Student: The target is a head-tail connector protein from Nonomuraea: MPIVSLAKAKEHLNIDVADYDAELTGYLGAATEVVEHYVGAVEPRSLTERYSGVGTAELILRHPPVQAVTAVVENGTALAAADYSLSDAGVLVRMAGQRPHVWPYGRNNITVDYTAGRASVLDNFVLAGLIIIGHLWETQRGSGGSPLPGGSNDNMLFTPNFSFAIPRRAVELLQTSRIPGV

The starting design is a 63-residue minibinder: DDYFRYLSYAQLLQIYKLLKKNPRKEYRYEYYDDDDGYYYRLYFYLDKYGRLRVRVRYDDDDQ

Folding the sequences together gives this model.
């Protein structure tokens, strides 16, 4: 389920016809990806992913927030539940009994089955999604003069991981915690 | 620093929170880039001003 329903997006854009449903569905996906980049998984899902051990005790999974870890396989051996733990911050920690331990060095040698997502989505995340969808809608219609990079770069954010500009106002709604240096 | 090439903001926030609890530690991570086929060893740390930084080592052992 995207961050914003198709019906909600159409209501936001004052679109009463079905002619643009496929286009809008594409924008819903793009907006959801932007939101999830900043706040983590909003669509609940079960994941199986491989990681490389680098000799640390902590392993940050690719799709926070992590709801539950259901299985861990290390170098082909299924770990018992006591051999790892999920911290309050959602970090997967290697354990040996009650002692700290490290994930062994290896390439793609740790397989983790886990569930990601959240029970509810904050209203400001929904609002950010709507802002992004509106921007994509307006840009496709040639309304790019005011919000385009040629106008004011302070109103838009370009990052290498997205193929389109993101309104800074939307990013501000999503950055509820700042990371100094980033 | 090209943080978003390697990790999402959400993942970086988890690293930052981890390092705040142990600010003299370094978090190591291996990133595989599907586009160029190379592995990158990343070393995340907090500088003396508490800012998140990354040092990148190229790893050509991708076979």

Where do they meet?

Tutor: The binder's second helix lies against target His37 to Val39, Ile60 to Pro64, and the tail from Gln175 to Val182. Its strands reach that tail and target Ser52, Glu58 and Arg107. All structures and binding effects here are computed predictions, not measurements.

Student: The first candidate has Q11Y, Y39T and R41V. Binder Gln11 touches target Arg62 and Pro64, while binder Tyr39 and Arg41 sit by target Arg107. Worth it?

Tutor: Not for binding; no change is expected. Tyr11 lies along target Ile60 to Arg62, but Thr39 hardly reaches the target and Val41 has no stable contact. Gains and losses may cancel.

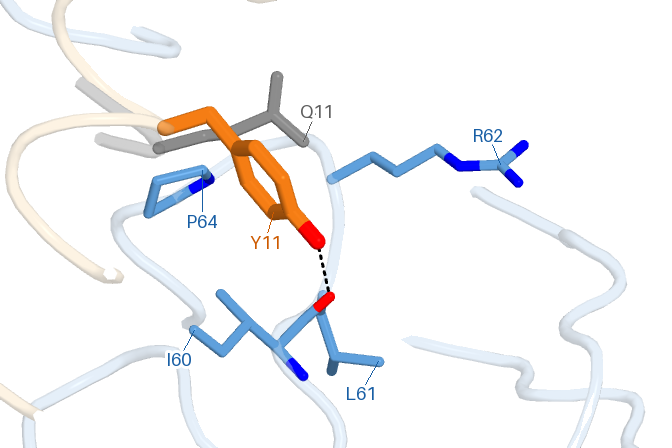
Q11Y beside target Ile60, Leu61, Arg62 and Pro64, with the old side chain gray, the new orange and target residues blue. The close-ups each come from a single predicted structure, whose polar contacts are dashed; the text follows the consensus of the predictions, so the two can differ.

Student: Binder Leu7 grazes target His37, and binder Ile15 rests on target Ile60. Do L7R and I15E make the binder less effective?

Tutor: Yes, far less, by prediction, and no reliable pose emerges. Putting a charge against hydrophobic Ile60 may be costly, though Arg7 could also be responsible.

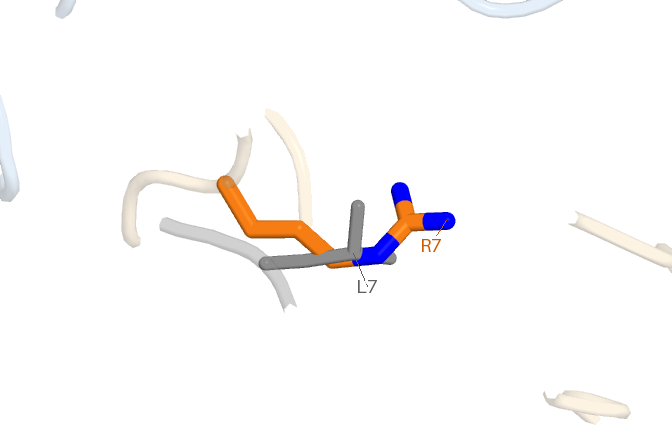
L7R placed in the running best's pose, with no target residue near enough to draw.

Student: Binder Tyr27 contacts target Glu58 and Ile60, binder Arg28 target Thr56 and Tyr105, and binder Tyr39 target Arg107. Rate Y27E, R28N and Y39M for affinity.

Tutor: Negative, the prediction says. Asn28 touches target Val54 and Met39 keeps the arginine contact. Glu27, however, loses tyrosine's packing and backbone hydrogen bond with Ile60, and may repel Glu58.

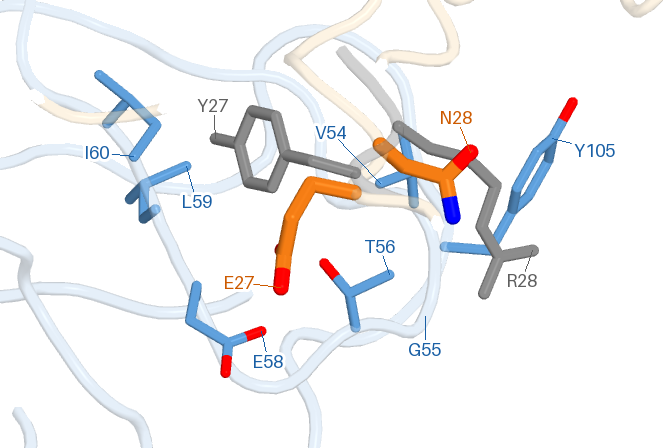
Y27E and R28N near target Val54, Thr56, Glu58, Ile60 and Tyr105.

Student: What are Y9F, Y39Q and G50V likely to do? Binder Tyr9 nestles between target His37, Tyr38 and the tail, hydrogen-bonding to the backbone of Ser177 and Ile179. Binder Tyr39 meets target Arg107, and binder Gly50 brushes target Pro180.

Tutor: Greatly diminish predicted binding, leaving the pose uncertain. Phenylalanine lacks the hydroxyl that probably anchors the tail, but valine might also strain a backbone suited to glycine.

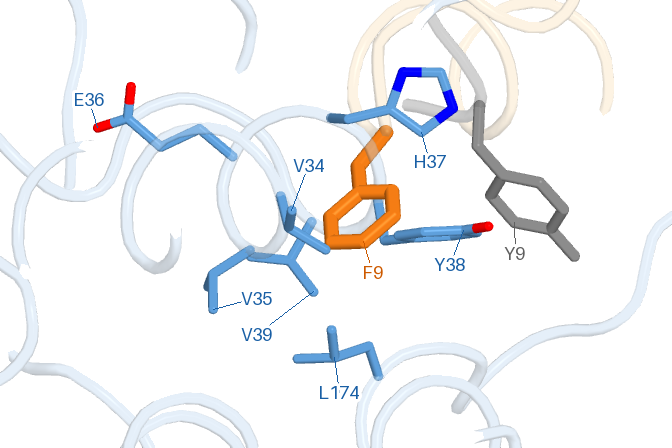
Y9F placed in the running best's pose, near target Glu36, His37, Tyr38 and Val39.

Student: Binder Phe4 touches target His37, Thr159 and Val182; binder Leu12 grazes the tail; binder Leu13 covers target Ser177 and Ile179. Claim: with F4L, L12I and L13I, binding stays about equal. True or false?

Tutor: True, as modelled. Leu4 makes a backbone hydrogen bond to target Asn161, Ile12 stays peripheral, and Ile13 still meets Ile179. Keeping all three hydrophobic probably helps.

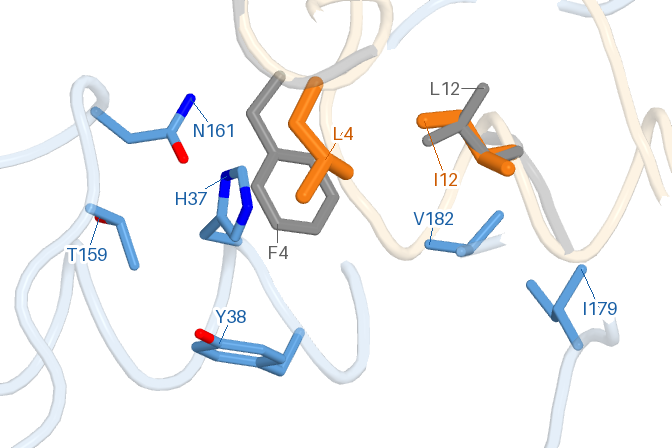
F4L and L12I near target His37, Thr159, Asn161, Ile179 and Val182.

Student: Binder Arg5 has no lasting contact, binder Leu18 touches target Glu58, and binder Tyr39 target Arg107. With R5A, L18F and Y39W, does the binder become less sticky?

Tutor: No, it is predicted to be stickier, and this becomes the running best. Ala5 sits on target Pro160, its backbone bonding to Asn161. Phe18 and Trp39 keep the old partners, perhaps covering more of them. No single substitution can take the credit.

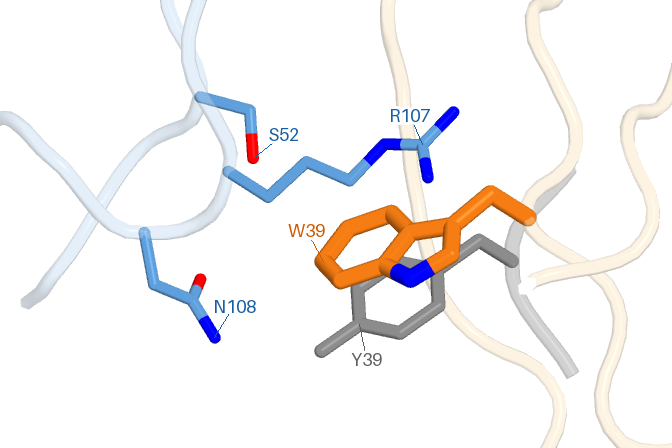
Y39W beside target Ser52, Arg107 and Asn108.

Student: Now binder Ala5 meets target Pro160 and Asn161, binder Leu13 the tail, and binder Glu30 forms a salt bridge with target Arg107. Are A5I, L13M and E30A worthwhile?

Tutor: Probably not; binding is predicted to fall. Met13 keeps leucine's contacts, but Ile5 loses its hold and Ala30 cannot pair with arginine. Either loss could explain it.

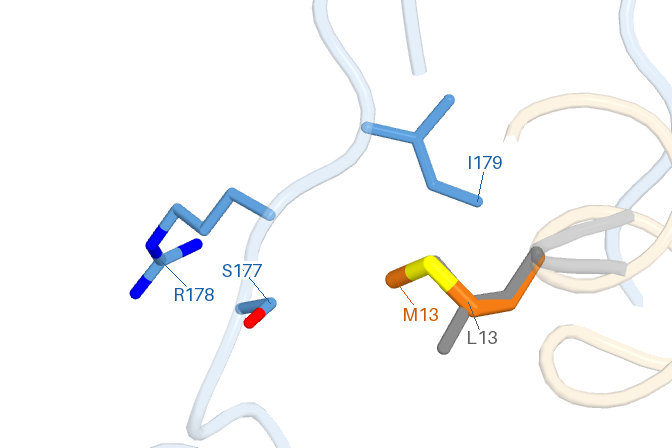
L13M beside target Ser177, Arg178 and Ile179.

Student: Binder Arg28 touches target Val54 and Thr56, while binder Glu30 and Trp39 meet target Arg107. Do R28P, E30L and W39Y weaken binding?

Tutor: Yes, it is expected to weaken. Pro28 and Tyr39 keep their packing and Leu30 touches target Ser52, but Arg107 loses its salt bridges to binder Glu30 and Asp59. That may be the cost, and proline also suits strands poorly.

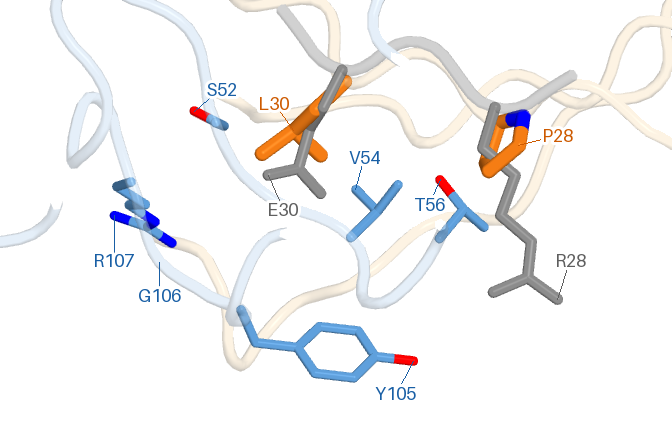
R28P and E30L near target Ser52, Val54, Thr56 and Arg107.

Student: Binder Tyr27 lies on target Glu58 and Ile60, and binder Asp59 pairs with target Arg107. Are Y27A and D59G positive, negative or null?

Tutor: Most likely negative for affinity. Ala27 scarcely reaches Ile60 and Gly59 makes no stable contact, so losing the ring, the charge or both probably matters.

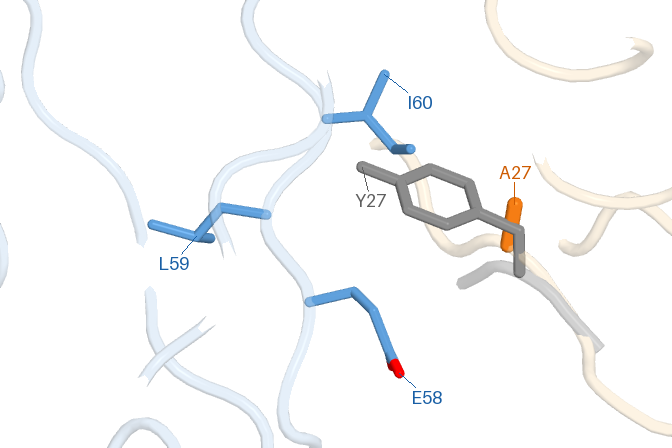
Y27A beside target Glu58, Leu59 and Ile60.

Student: Binder Ala5 rests on target Pro160, and binder Gln11 on target Arg62. What should A5D and Q11D do?

Tutor: Sharply reduce predicted binding, with no dependable pose. A nearby arginine might seem inviting, but aspartate is short and costly to strip of water, which could hurt at either position.

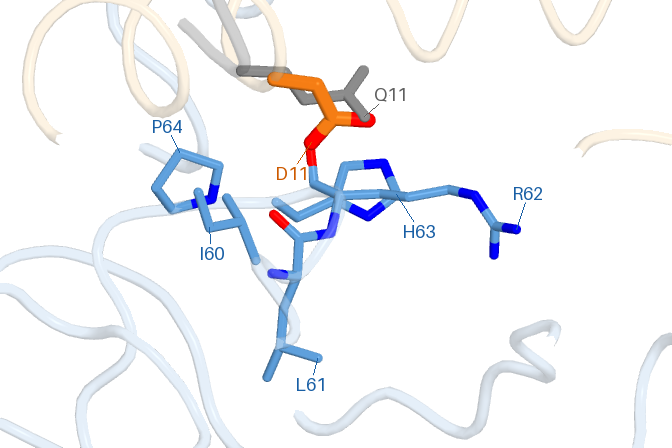
Q11D placed in the running best's pose, near target Ile60, Arg62 and Pro64.

Student: Binder Ser8 touches target His37, binder Arg51 target Pro180, and binder Asp61 nothing consistently. Claim: the S8T, R51H, D61Q candidate matches the running best.

Tutor: True; predicted binding is about equal. Thr8 keeps its partner, His51 covers target Pro180 and Gly181, and Gln61 remains free. Arginine's charge seems dispensable there.

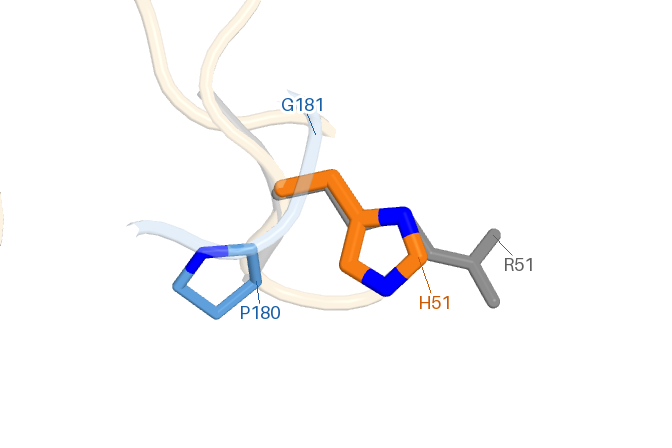
R51H beside target Pro180 and Gly181.

Student: Binder Gln14 touches target Pro64 and bonds to the backbone of Ala89; binder Arg28 bonds to target Val54's backbone. Do Q14R and R28E cost any stickiness?

Tutor: No, it stays equally sticky in the model. Arg14 reaches target Ile60 and Asp88 instead, and Glu28 still touches Val54. Neither original hydrogen bond looks essential.

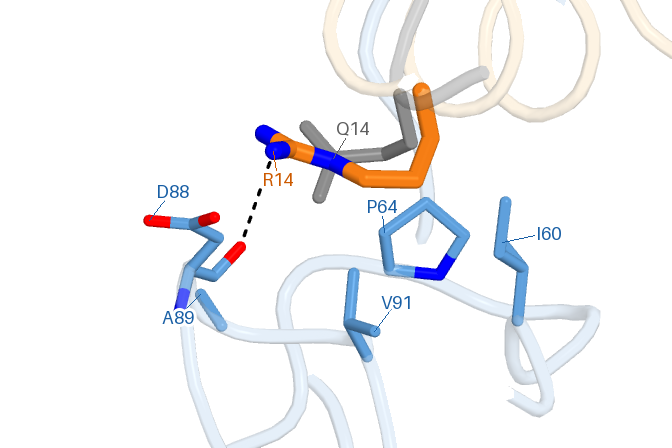
Q14R near target Ile60, Pro64, Asp88 and Ala89.

Student: I'm thinking about A5L and W39Y, where binder Ala5 meets target Pro160 and Asn161, and binder Trp39 target Arg107. Worth it?

Tutor: Not for binding, which is predicted to hold level. Leu5 retains Pro160, and Tyr39 retains Arg107 while hydrogen-bonding to target Asn108. Either ring seems to serve.

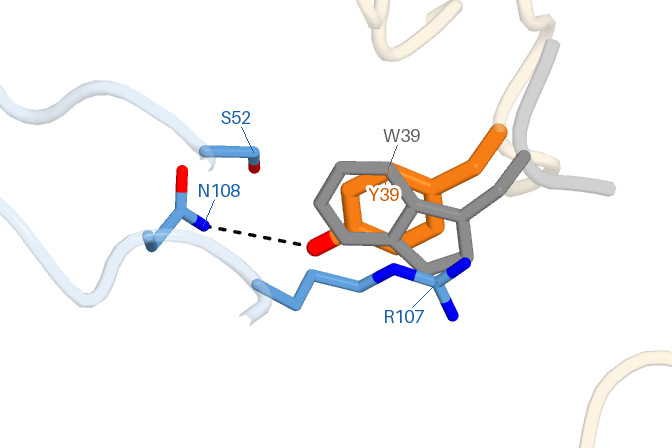
W39Y beside target Ser52, Arg107 and Asn108.

Student: Binder Ser8 touches target His37, and binder Gln14 target Pro64 and Ala89. Do S8E and Q14N render the binder less effective?

Tutor: No; equally effective, by prediction. Glu8 hydrogen-bonds to His37, while the shorter Asn14 only skims the surface. The changes may offset, or both may matter little.

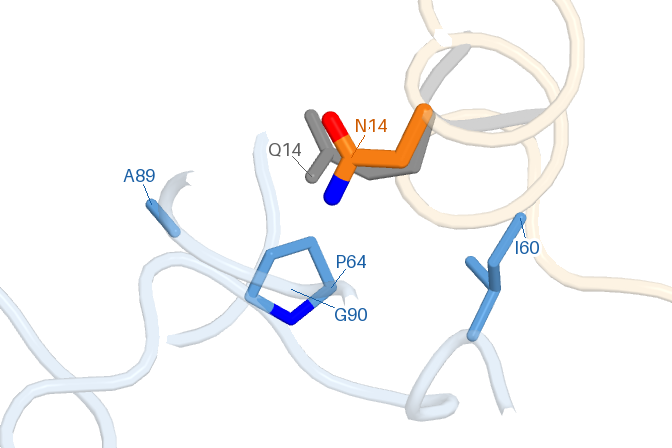
Q14N near target Ile60, Pro64, Ala89 and Gly90.

Student: Binder Tyr27 contacts target Glu58 and Ile60. Binder Leu52 touches target Ile179 and Val182 and pairs backbones with Pro180. How do you rate Y27H and L52V?

Tutor: Negative for predicted affinity. Val52 keeps all those contacts. His27 still touches Ile60 but loses its backbone hydrogen bond and the Glu58 contact, making it the likelier cause.

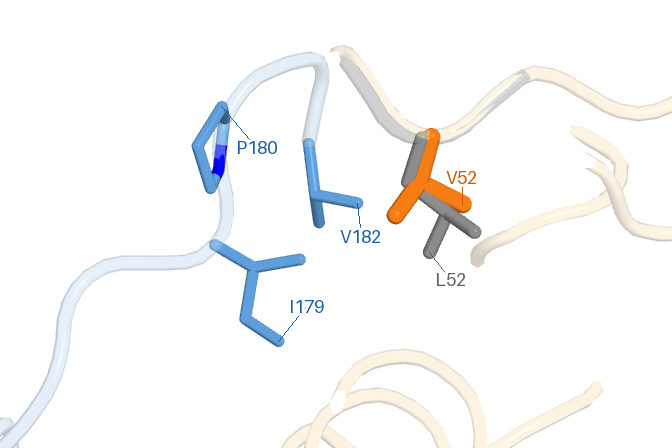
L52V beside target Ile179, Pro180 and Val182.

Student: Binder Leu13 meets target Ser177 and Ile179, binder Gln14 target Pro64 and Ala89, and binder Trp39 target Arg107. What's the likely effect of L13R, Q14A and W39Y?

Tutor: Likely nothing. Arg13 touches Ile179 and bonds to target Tyr38's backbone, Ala14 makes little contact, and Tyr39 again reaches target Asn108. Arginine's long stem may stand in for leucine.

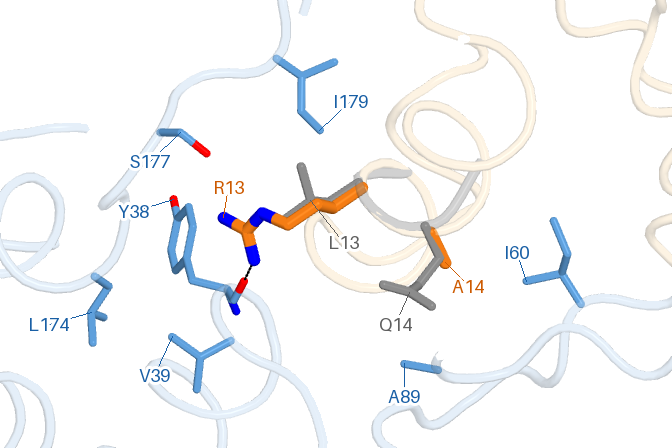
L13R and Q14A near target Tyr38, Ile60, Ala89, Ser177 and Ile179.

Student: Binder Leu7 grazes target His37 and Asn161, and binder Gln11 touches target Arg62. Claim: L7Y with Q11Y leaves binding about the same.

Tutor: False; this candidate is predicted to bind better and becomes the running best. Both tyrosines contact Arg62, as does binder Tyr29, and Tyr11 also covers target Ile60 and Leu61. Aromatic rings suit arginine's flat charged group. Q11Y appeared earlier without a gain, but alongside different substitutions, so neither tyrosine is isolated.

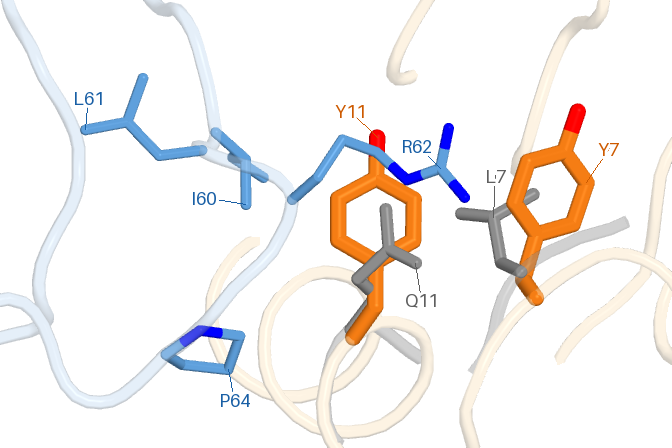
Q11Y and L7Y near target Ile60, Leu61, Arg62 and Pro64.

Student: Binder Leu13 rests on target Ser177 and Ile179, and binder Arg28 on target Val54. Is the binder less sticky with L13N and R28D?

Tutor: No, about equally sticky, as computed. Asn13 still touches Ile179 and Asp28 still touches Val54, suggesting that both positions accept smaller polar residues.

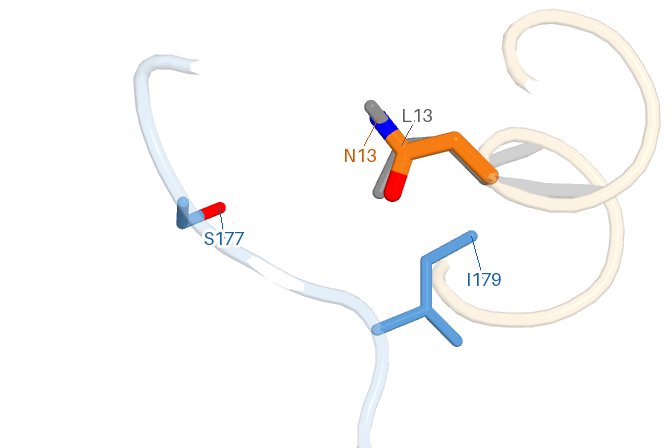
L13N beside target Ser177 and Ile179.

Student: Which design is best overall?

Tutor: The one carrying R5A, L7Y, Q11Y, L18F and Y39W. It has a confidently modelled interface and is predicted to bind far better than the start: DDYFAYYSYAYLLQIYKFLKKNPRKEYRYEYYDDDDGYWYRLYFYLDKYGRLRVRVRYDDDDQ

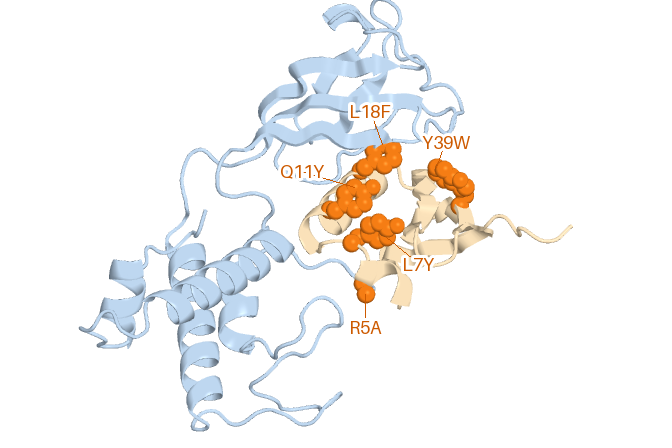
The final complex, with the target pale blue, the binder pale orange and side chains differing from the start as orange spheres.

Student: So what does this target want?

Tutor: The predictions favor binder Tyr9 between target His37 and the tail, hydrophobic Leu52 against that tail, and Ile15, Phe18 and Tyr27 on target Ile60. They favor aromatic rings at binder positions 7 and 11 around target Arg62, and acidic binder residues 30 and 59, with a ring at 39, by target Arg107. Alanine or leucine suits binder position 5, while 8, 13, 14, 28 and 51 allow some variety.

They argue against replacing binder Tyr9, Tyr27 or Glu30, and against acids at binder positions 5, 11 and 15 or arginine at 7. Each warning is an inference, since those substitutions always came with others.